Scientist: This site on ClpS, the bacterial adapter for the ATP-dependent Clp protease, mixes oily side chains with carboxylates along its helices. How does a nanobody cover the former without burying the latter unpaired?

The target is: MSSCTSCEVKDQTNTAQLPEWGKRYKVILLNDDVTTMDFVVMILLDVFLKSFDDAVELMFQIHYEGMGIAGVYVKEIAEAKQEQVRQLAAAAGFPLRCTLMQE

The starting nanobody is: QVQLVESGGGLVQAGDSLTLSCAASGRTSSIKSMGWFRQHPGKEREFVASITWRSGNTYYADSVKGRFTISRDDVKNMVYLQMNSLKPEDTAVYYCAAFEFSRRGRFVPFRAYWGQGTQVTVSS

Colleague: That depends on fit as well as charge. Every structure and outcome here is computed, and none is measured. Residues are numbered sequentially along each chain, not by an antibody scheme, and each variant is compared with the incumbent, the best design so far.

Scientist: Take T52K. In the binder's CDR2, Thr52 hydrogen-bonds to the target's Glu57 and rests against it and Phe60.

Colleague: Predicted affinity is far lower, with no reliable binding pose. Lysine complements glutamate in charge, but it is probably too long for the space threonine fills.

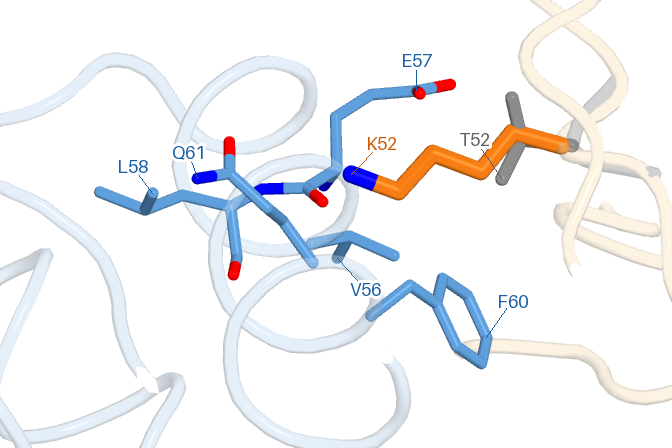
T52K is overlaid on the earlier pose near Glu57 and Phe60, with the old side chain gray, the new one orange and target residues blue. Throughout, dashed lines are the polar contacts of just the one model drawn; the discussion ignores those that don't recur across predictions.

Scientist: What about S33I+W53K+Y59N? Ser33 touches the target's Phe60, Trp53 grazes its Glu57, and Tyr59 lies across its Phe60, Gln61, Tyr64 and Glu65.

Colleague: The modelled interaction gets much weaker, and the binder has no dependable placement. Losing the broad tyrosine ring is a plausible cause, though the other substitutions could contribute.

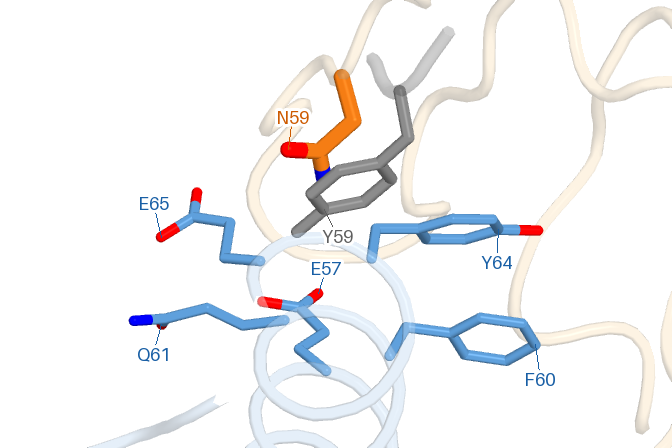
Y59N is shown with the target's Phe60, Gln61, Tyr64 and Glu65.

Scientist: And S55R? Ser55 meets the target's Glu57 through a backbone hydrogen bond.

Colleague: That is predicted to be harmless, but no better, so the incumbent stays. Arg55 keeps the bond, leans on Glu57 and forms a salt bridge with the target's Asp54. The attraction may only just repay the cost of stripping water from the charges.

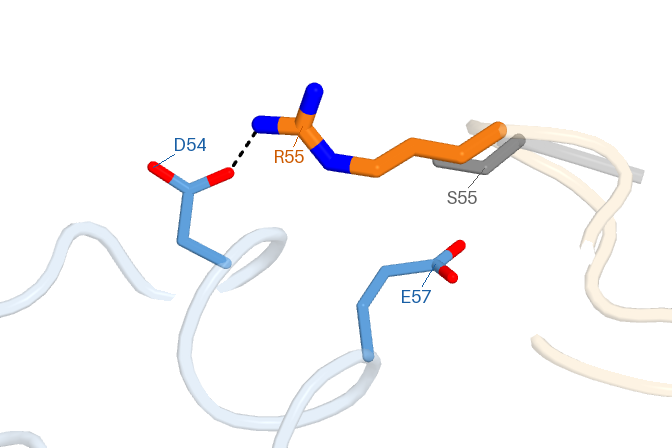
S55R is shown with the target's Asp54 and Glu57.

Scientist: Consider S50D+S55H+Y59K. Ser50 touches the target's Tyr64, Ser55 has that backbone bond, and Tyr59 covers the stretch from Phe60 to Glu65.

Colleague: Predicted affinity falls sharply, and no credible pose emerges. Putting charges against the target's aromatic rings may be costly, but the effects cannot be separated.

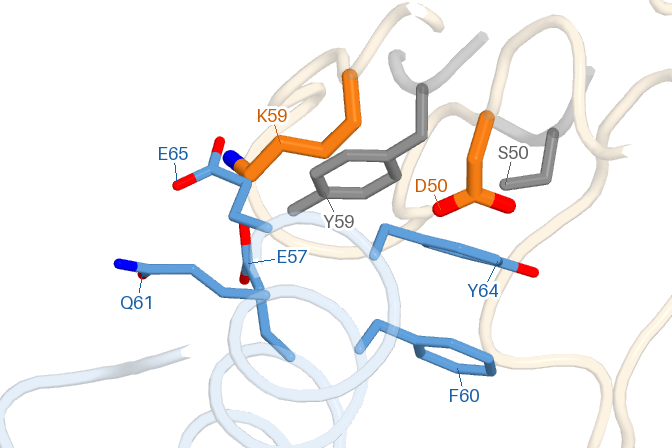
Y59K and S50D are shown near the target's Phe60, Tyr64 and Glu65.

Scientist: How does S33L+T52R+Y59Q fare? All the original residues touch the target's Phe60, and Thr52 also bonds to its Glu57.

Colleague: It is predicted to be very harmful, leaving the docking uncertain. Arginine may crowd position 52 as lysine seems to, although the tyrosine ring disappears too.

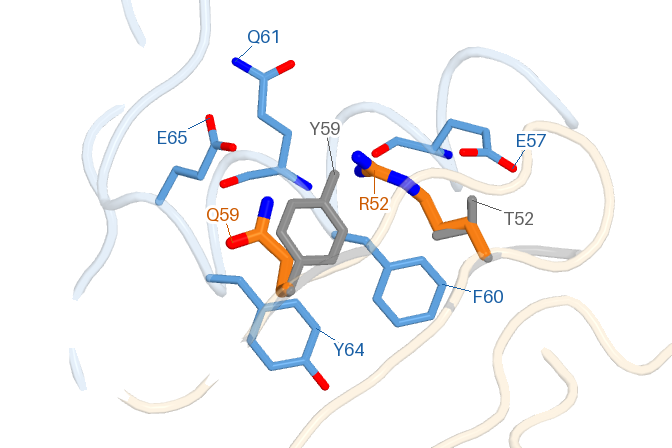
T52R and Y59Q are overlaid on the earlier pose near the target's Glu57, Phe60 and Tyr64.

Scientist: In CDR3, Val108 sits against the target's Val41 and Met42. What does V108M do?

Colleague: The modelled interaction becomes far weaker, without a trustworthy pose. Both residues are hydrophobic, so shape is the likely issue: compact, branched valine may fit where a longer, flexible chain cannot.

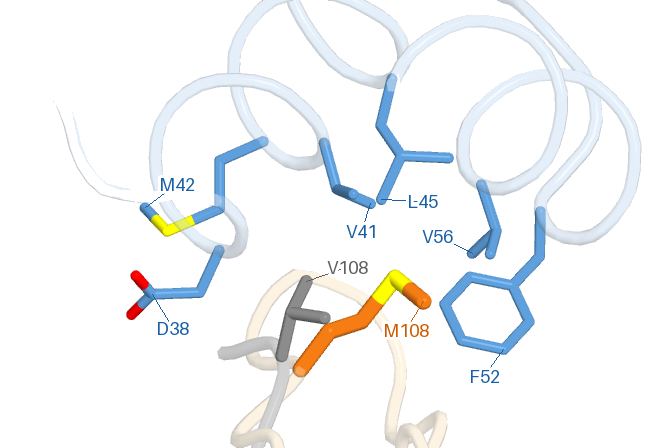
V108M is overlaid on the earlier pose near the target's Val41, Met42 and Phe52.

Scientist: Try S50F+R54K. Ser50 contacts the target's Tyr64, while Arg54 forms salt bridges with its Asp53 and Asp54.

Colleague: Predicted affinity is lower. Phe50 reaches the target's Phe60 and Tyr64, and Lys54 keeps the bridge to Asp54 but loses the one to Asp53. The binder's Tyr59 also leaves Phe60, and its Val108 leaves Met42, so the new ring may disturb existing packing.

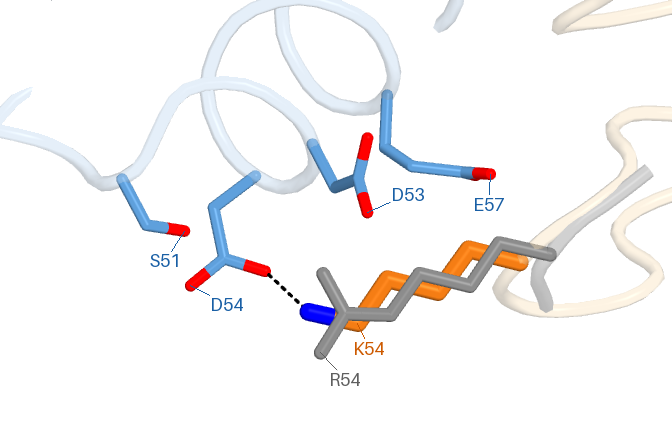
R54K is shown with the target's Asp53, Asp54 and Glu57.

Scientist: What of S33P+F101W? Ser33 touches the target's Phe60, and Phe101 nestles among its Met37, Val41, Val56, Met59 and Phe60.

Colleague: The pair is predicted to be severely harmful, and no convincing complex forms in the model. Tryptophan could overfill that hydrophobic patch, or proline could distort the end of CDR1.

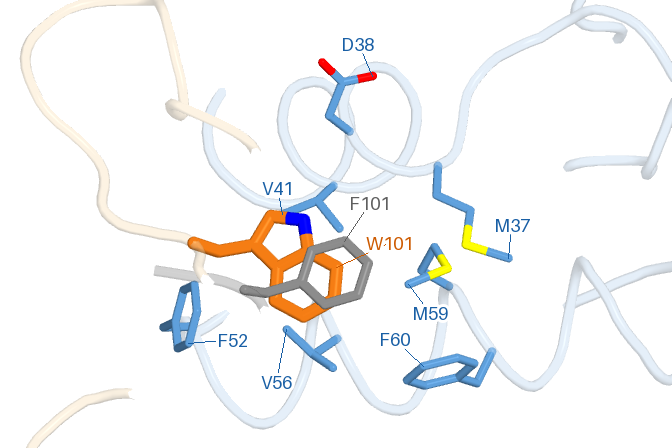
F101W is shown among the target's Met37, Val41, Val56, Met59 and Phe60.

Scientist: Then S55Y+F110I? Ser55 offers its backbone bond to the target's Glu57, and Phe110 has no persistent contact with the target.

Colleague: Predicted affinity is higher, and this variant becomes the incumbent. Tyr55 keeps the backbone bond, lies against the target's Asp54 and Glu57, and hydrogen-bonds to Asp54. Ile110 reaches the target's Met37 and Asp38. Some contacts go, including those from the binder's Arg54 to Asp54 and from its Phe101 to Met37. The added packing probably outweighs these losses, though neither substitution can take sole credit.

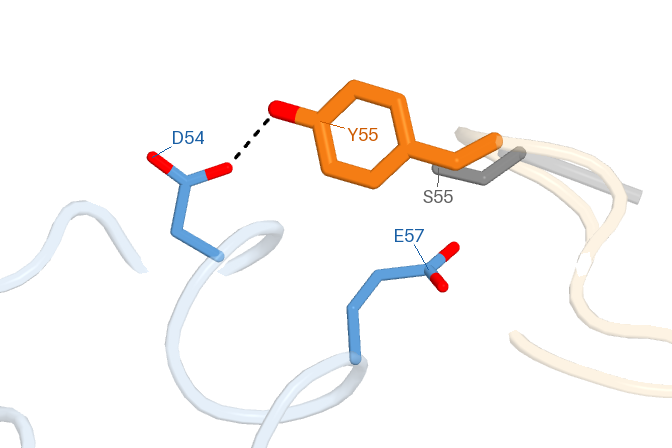
S55Y is shown with the target's Asp54 and Glu57.

Scientist: What happens with S33A+Y55G+I110F? Ser33 touches the target's Phe60, while Tyr55 and Ile110 make the contacts you just described.

Colleague: The modelled interaction gets weaker. Ala33 still touches Phe60, but Gly55 retains only the backbone bond and Phe110 loses hold of the target. This supports the idea that Tyr55, Ile110 or both are useful, so both stay.

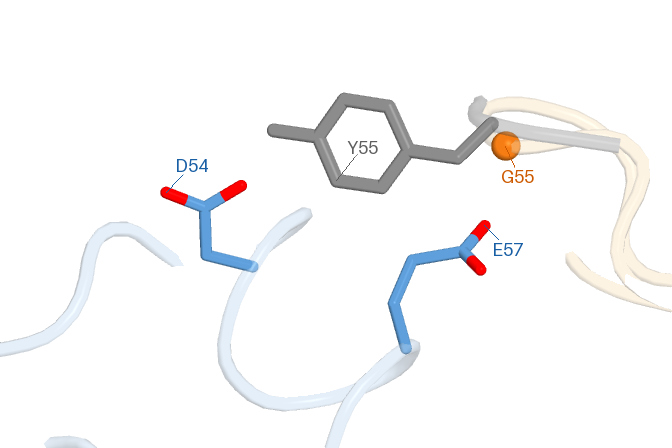
Y55G is shown with the target's Asp54 and Glu57.

Scientist: How about S50W+Y59F+F101L? Ser50 now only brushes the target's Tyr64, Tyr59 spans its Phe60 to Glu65, and Phe101 contacts its Val41, Phe52, Val56, Met59 and Phe60.

Colleague: Predicted affinity drops steeply, and the pose is unresolved. Tryptophan's bulk at position 50 is one suspect, but the lost hydroxyl at 59 and the lost ring at 101 could also matter.

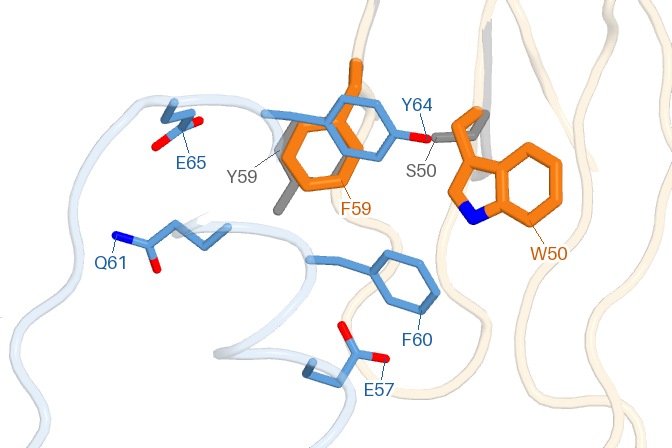
Y59F and S50W are overlaid on the earlier pose near the target's Phe60, Gln61 and Tyr64.

Scientist: And R54L+F101Y? Arg54 pairs with the target's Asp53 and contacts its Glu57, while Phe101 occupies the hydrophobic patch.

Colleague: That is predicted to be very harmful, with no secure pose. Leucine's side chain cannot hydrogen-bond to Asp53, and tyrosine brings a hydroxyl into oily surroundings. Either might explain it.

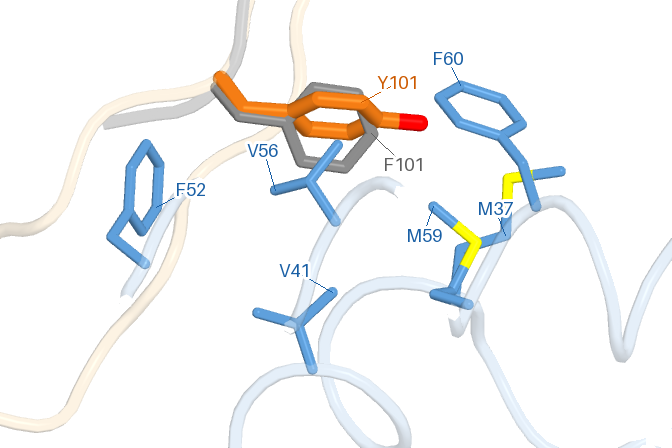
F101Y is shown among the target's Val41, Phe52, Val56, Met59 and Phe60.

Scientist: Suppose Y59T is made alone, replacing the ring that lies on the target's Phe60, Gln61, Tyr64 and Glu65.

Colleague: The modelled interaction gets far weaker and has no well-defined geometry. This isolates position 59, where threonine is probably too short to cover that stretch of helix.

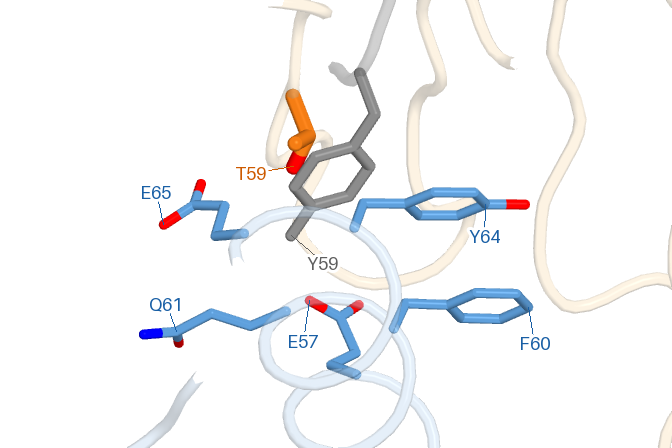
Y59T is shown with the target's Phe60, Gln61, Tyr64 and Glu65.

Scientist: What does Y59I do to those same contacts?

Colleague: Predicted affinity is again much lower, although a pose survives. Ile59 touches Phe60, Gln61 and Glu65 but misses Tyr64. The binder's Phe37 picks up Tyr64, while its Thr52 slips off Phe60. Hydrophobicity alone seems a poor replacement for tyrosine's long, flat side chain.

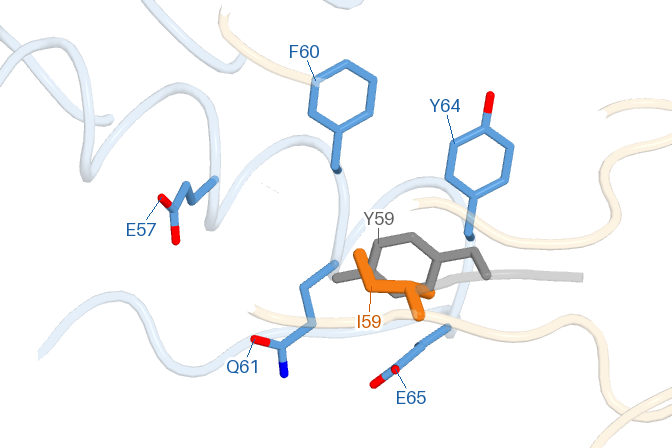
Y59I is shown with the target's Phe60, Gln61, Tyr64 and Glu65.

Scientist: Consider S33D+Y55F. Ser33 adjoins the target's Phe60, and Tyr55 hydrogen-bonds to its Asp54 while resting on Glu57.

Colleague: These are predicted to be strongly harmful together, and no pose is credible. Aspartate puts a charge beside an aromatic ring on an already acidic surface, and phenylalanine lacks tyrosine's hydroxyl. Since the starting design docks without that hydroxyl, I suspect the aspartate more.

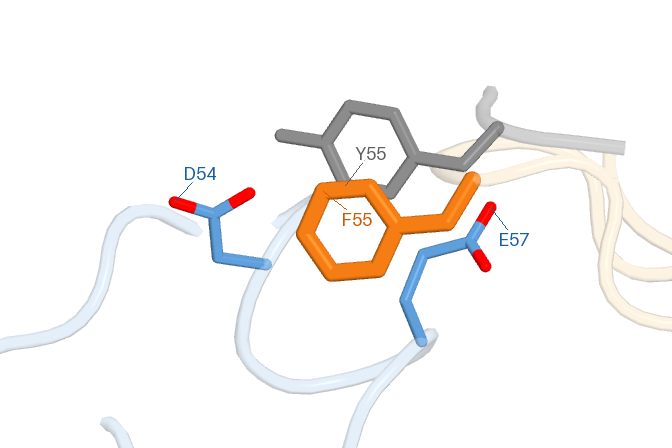
Y55F is overlaid on the earlier pose with the target's Asp54 and Glu57.

Scientist: What about R54H alone? Arg54 has a salt bridge to the target's Asp53, a backbone bond to its Glu57, and packing against both.

Colleague: The modelled interaction gets stronger, making this the new incumbent. His54 keeps the packing and backbone bond, and exchanges the salt bridge for a hydrogen bond to Asp53. A compact ring may satisfy the carboxylate while giving up less flexibility and hydration than arginine does.

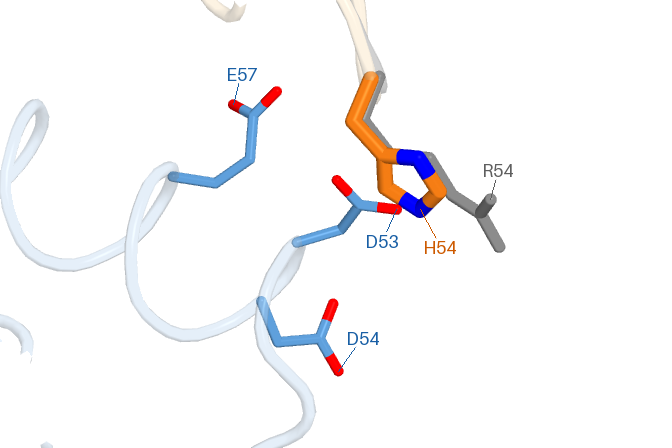
R54H is shown with the target's Asp53, Asp54 and Glu57.

Scientist: And S102D+R106P? Ser102 just skims the target's Phe52, and Arg106 its Met42.

Colleague: Predicted affinity is essentially unchanged, and neither is adopted. Asp102 and Pro106 remain just as peripheral, which probably explains why such different chemistry is tolerated.

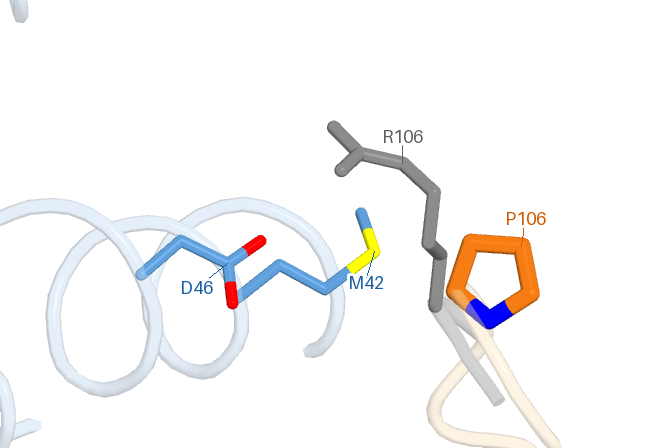
R106P is shown with the target's Met42 and Asp46.

Scientist: How does F101I fare? Phe101 contacts the target's Val41, Phe52, Val56, Met59 and Phe60.

Colleague: It is predicted to be harmless, without a gain, so Phe101 stays. Ile101 holds Phe52, Val56 and Phe60 but gives up Val41 and Met59, while the binder's Val108 shifts from Phe52 to Met42. Apparently this position needs no aromatic ring if another hydrophobic side chain fits.

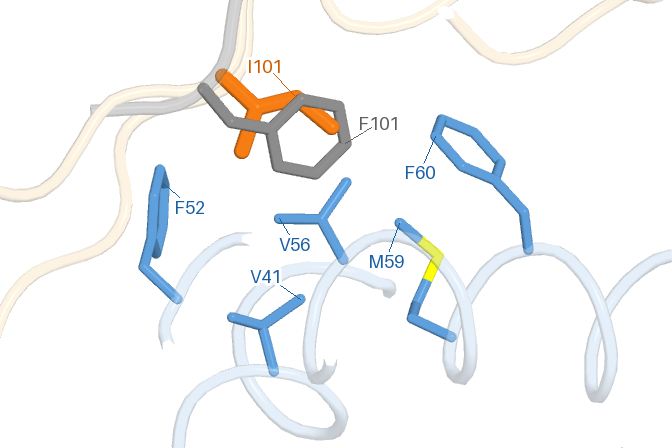
F101I is shown among the target's Val41, Phe52, Val56, Met59 and Phe60.

Scientist: Take S33A+S50T+R103H. Ser33 touches the target's Phe60, Ser50 grazes its Tyr64, and Arg103 lies on its Leu45 and Phe52 with a salt bridge to Asp46.

Colleague: Predicted affinity is higher, and all of these enter the incumbent. Ala33 keeps Phe60, while Thr50 packs against Tyr64 and hydrogen-bonds to it. His103 retains Leu45 and Phe52 but loses the bridge, and the binder's Arg106 and Val108 gain contact with Met42. Threonine's closer fit is an appealing explanation, but no variant isolates it.

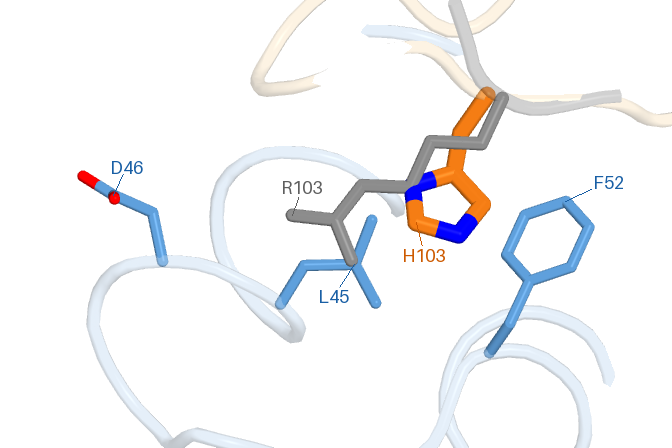
R103H is shown with the target's Leu45, Asp46 and Phe52.

Scientist: Which design is best overall?

Colleague: The one carrying S33A+S50T+R54H+S55Y+R103H+F110I. Its predicted affinity is far higher than the starting design's, and its interface is modelled with confidence.

Its sequence is: QVQLVESGGGLVQAGDSLTLSCAASGRTSSIKAMGWFRQHPGKEREFVATITWHYGNTYYADSVKGRFTISRDDVKNMVYLQMNSLKPEDTAVYYCAAFEFSHRGRFVPIRAYWGQGTQVTVSS

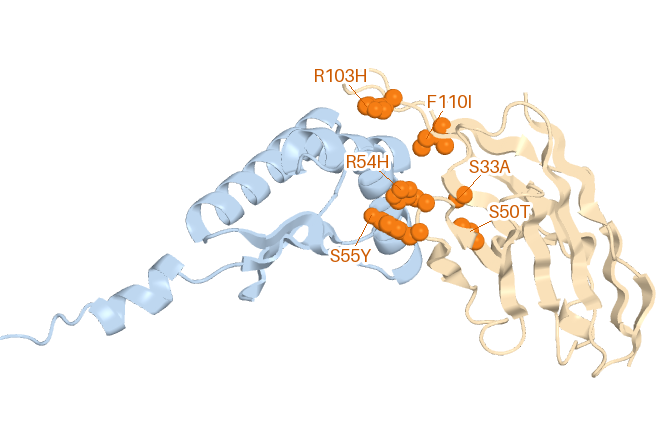
The final complex shows the target in pale blue and the binder in pale orange, with side chains that differ from the start as orange spheres.

Scientist: So what does this target want from a binder?

Colleague: The predictions favor well-fitted hydrophobic side chains from CDR3: phenylalanine or isoleucine at 101 against the target's Phe52, Val56 and Phe60, and valine at 108 against its Val41 and Met42. In the best design, the binder's Ile110 extends that coverage to Met37, and its His103 to Leu45. Around the target's Phe60 and Tyr64, they favor Tyr59 in the binder, with small residues at 33, 50 and 52.

For the target's Asp53, Asp54 and Glu57, they favor hydrogen bonding combined with packing, supplied by the binder's Thr52, His54 and Tyr55. Salt bridges remain from the binder's Lys32 to Asp53 and from its Arg106 to Asp46, but extra positive charge brings no clear predicted gain.

The clearest things to avoid are a long cationic side chain at 52, methionine at 108 and a smaller nonaromatic residue at 59. Bulky or charged residues at 33 and 50, and larger rings at 101, also look risky, although that evidence comes only from combined substitutions.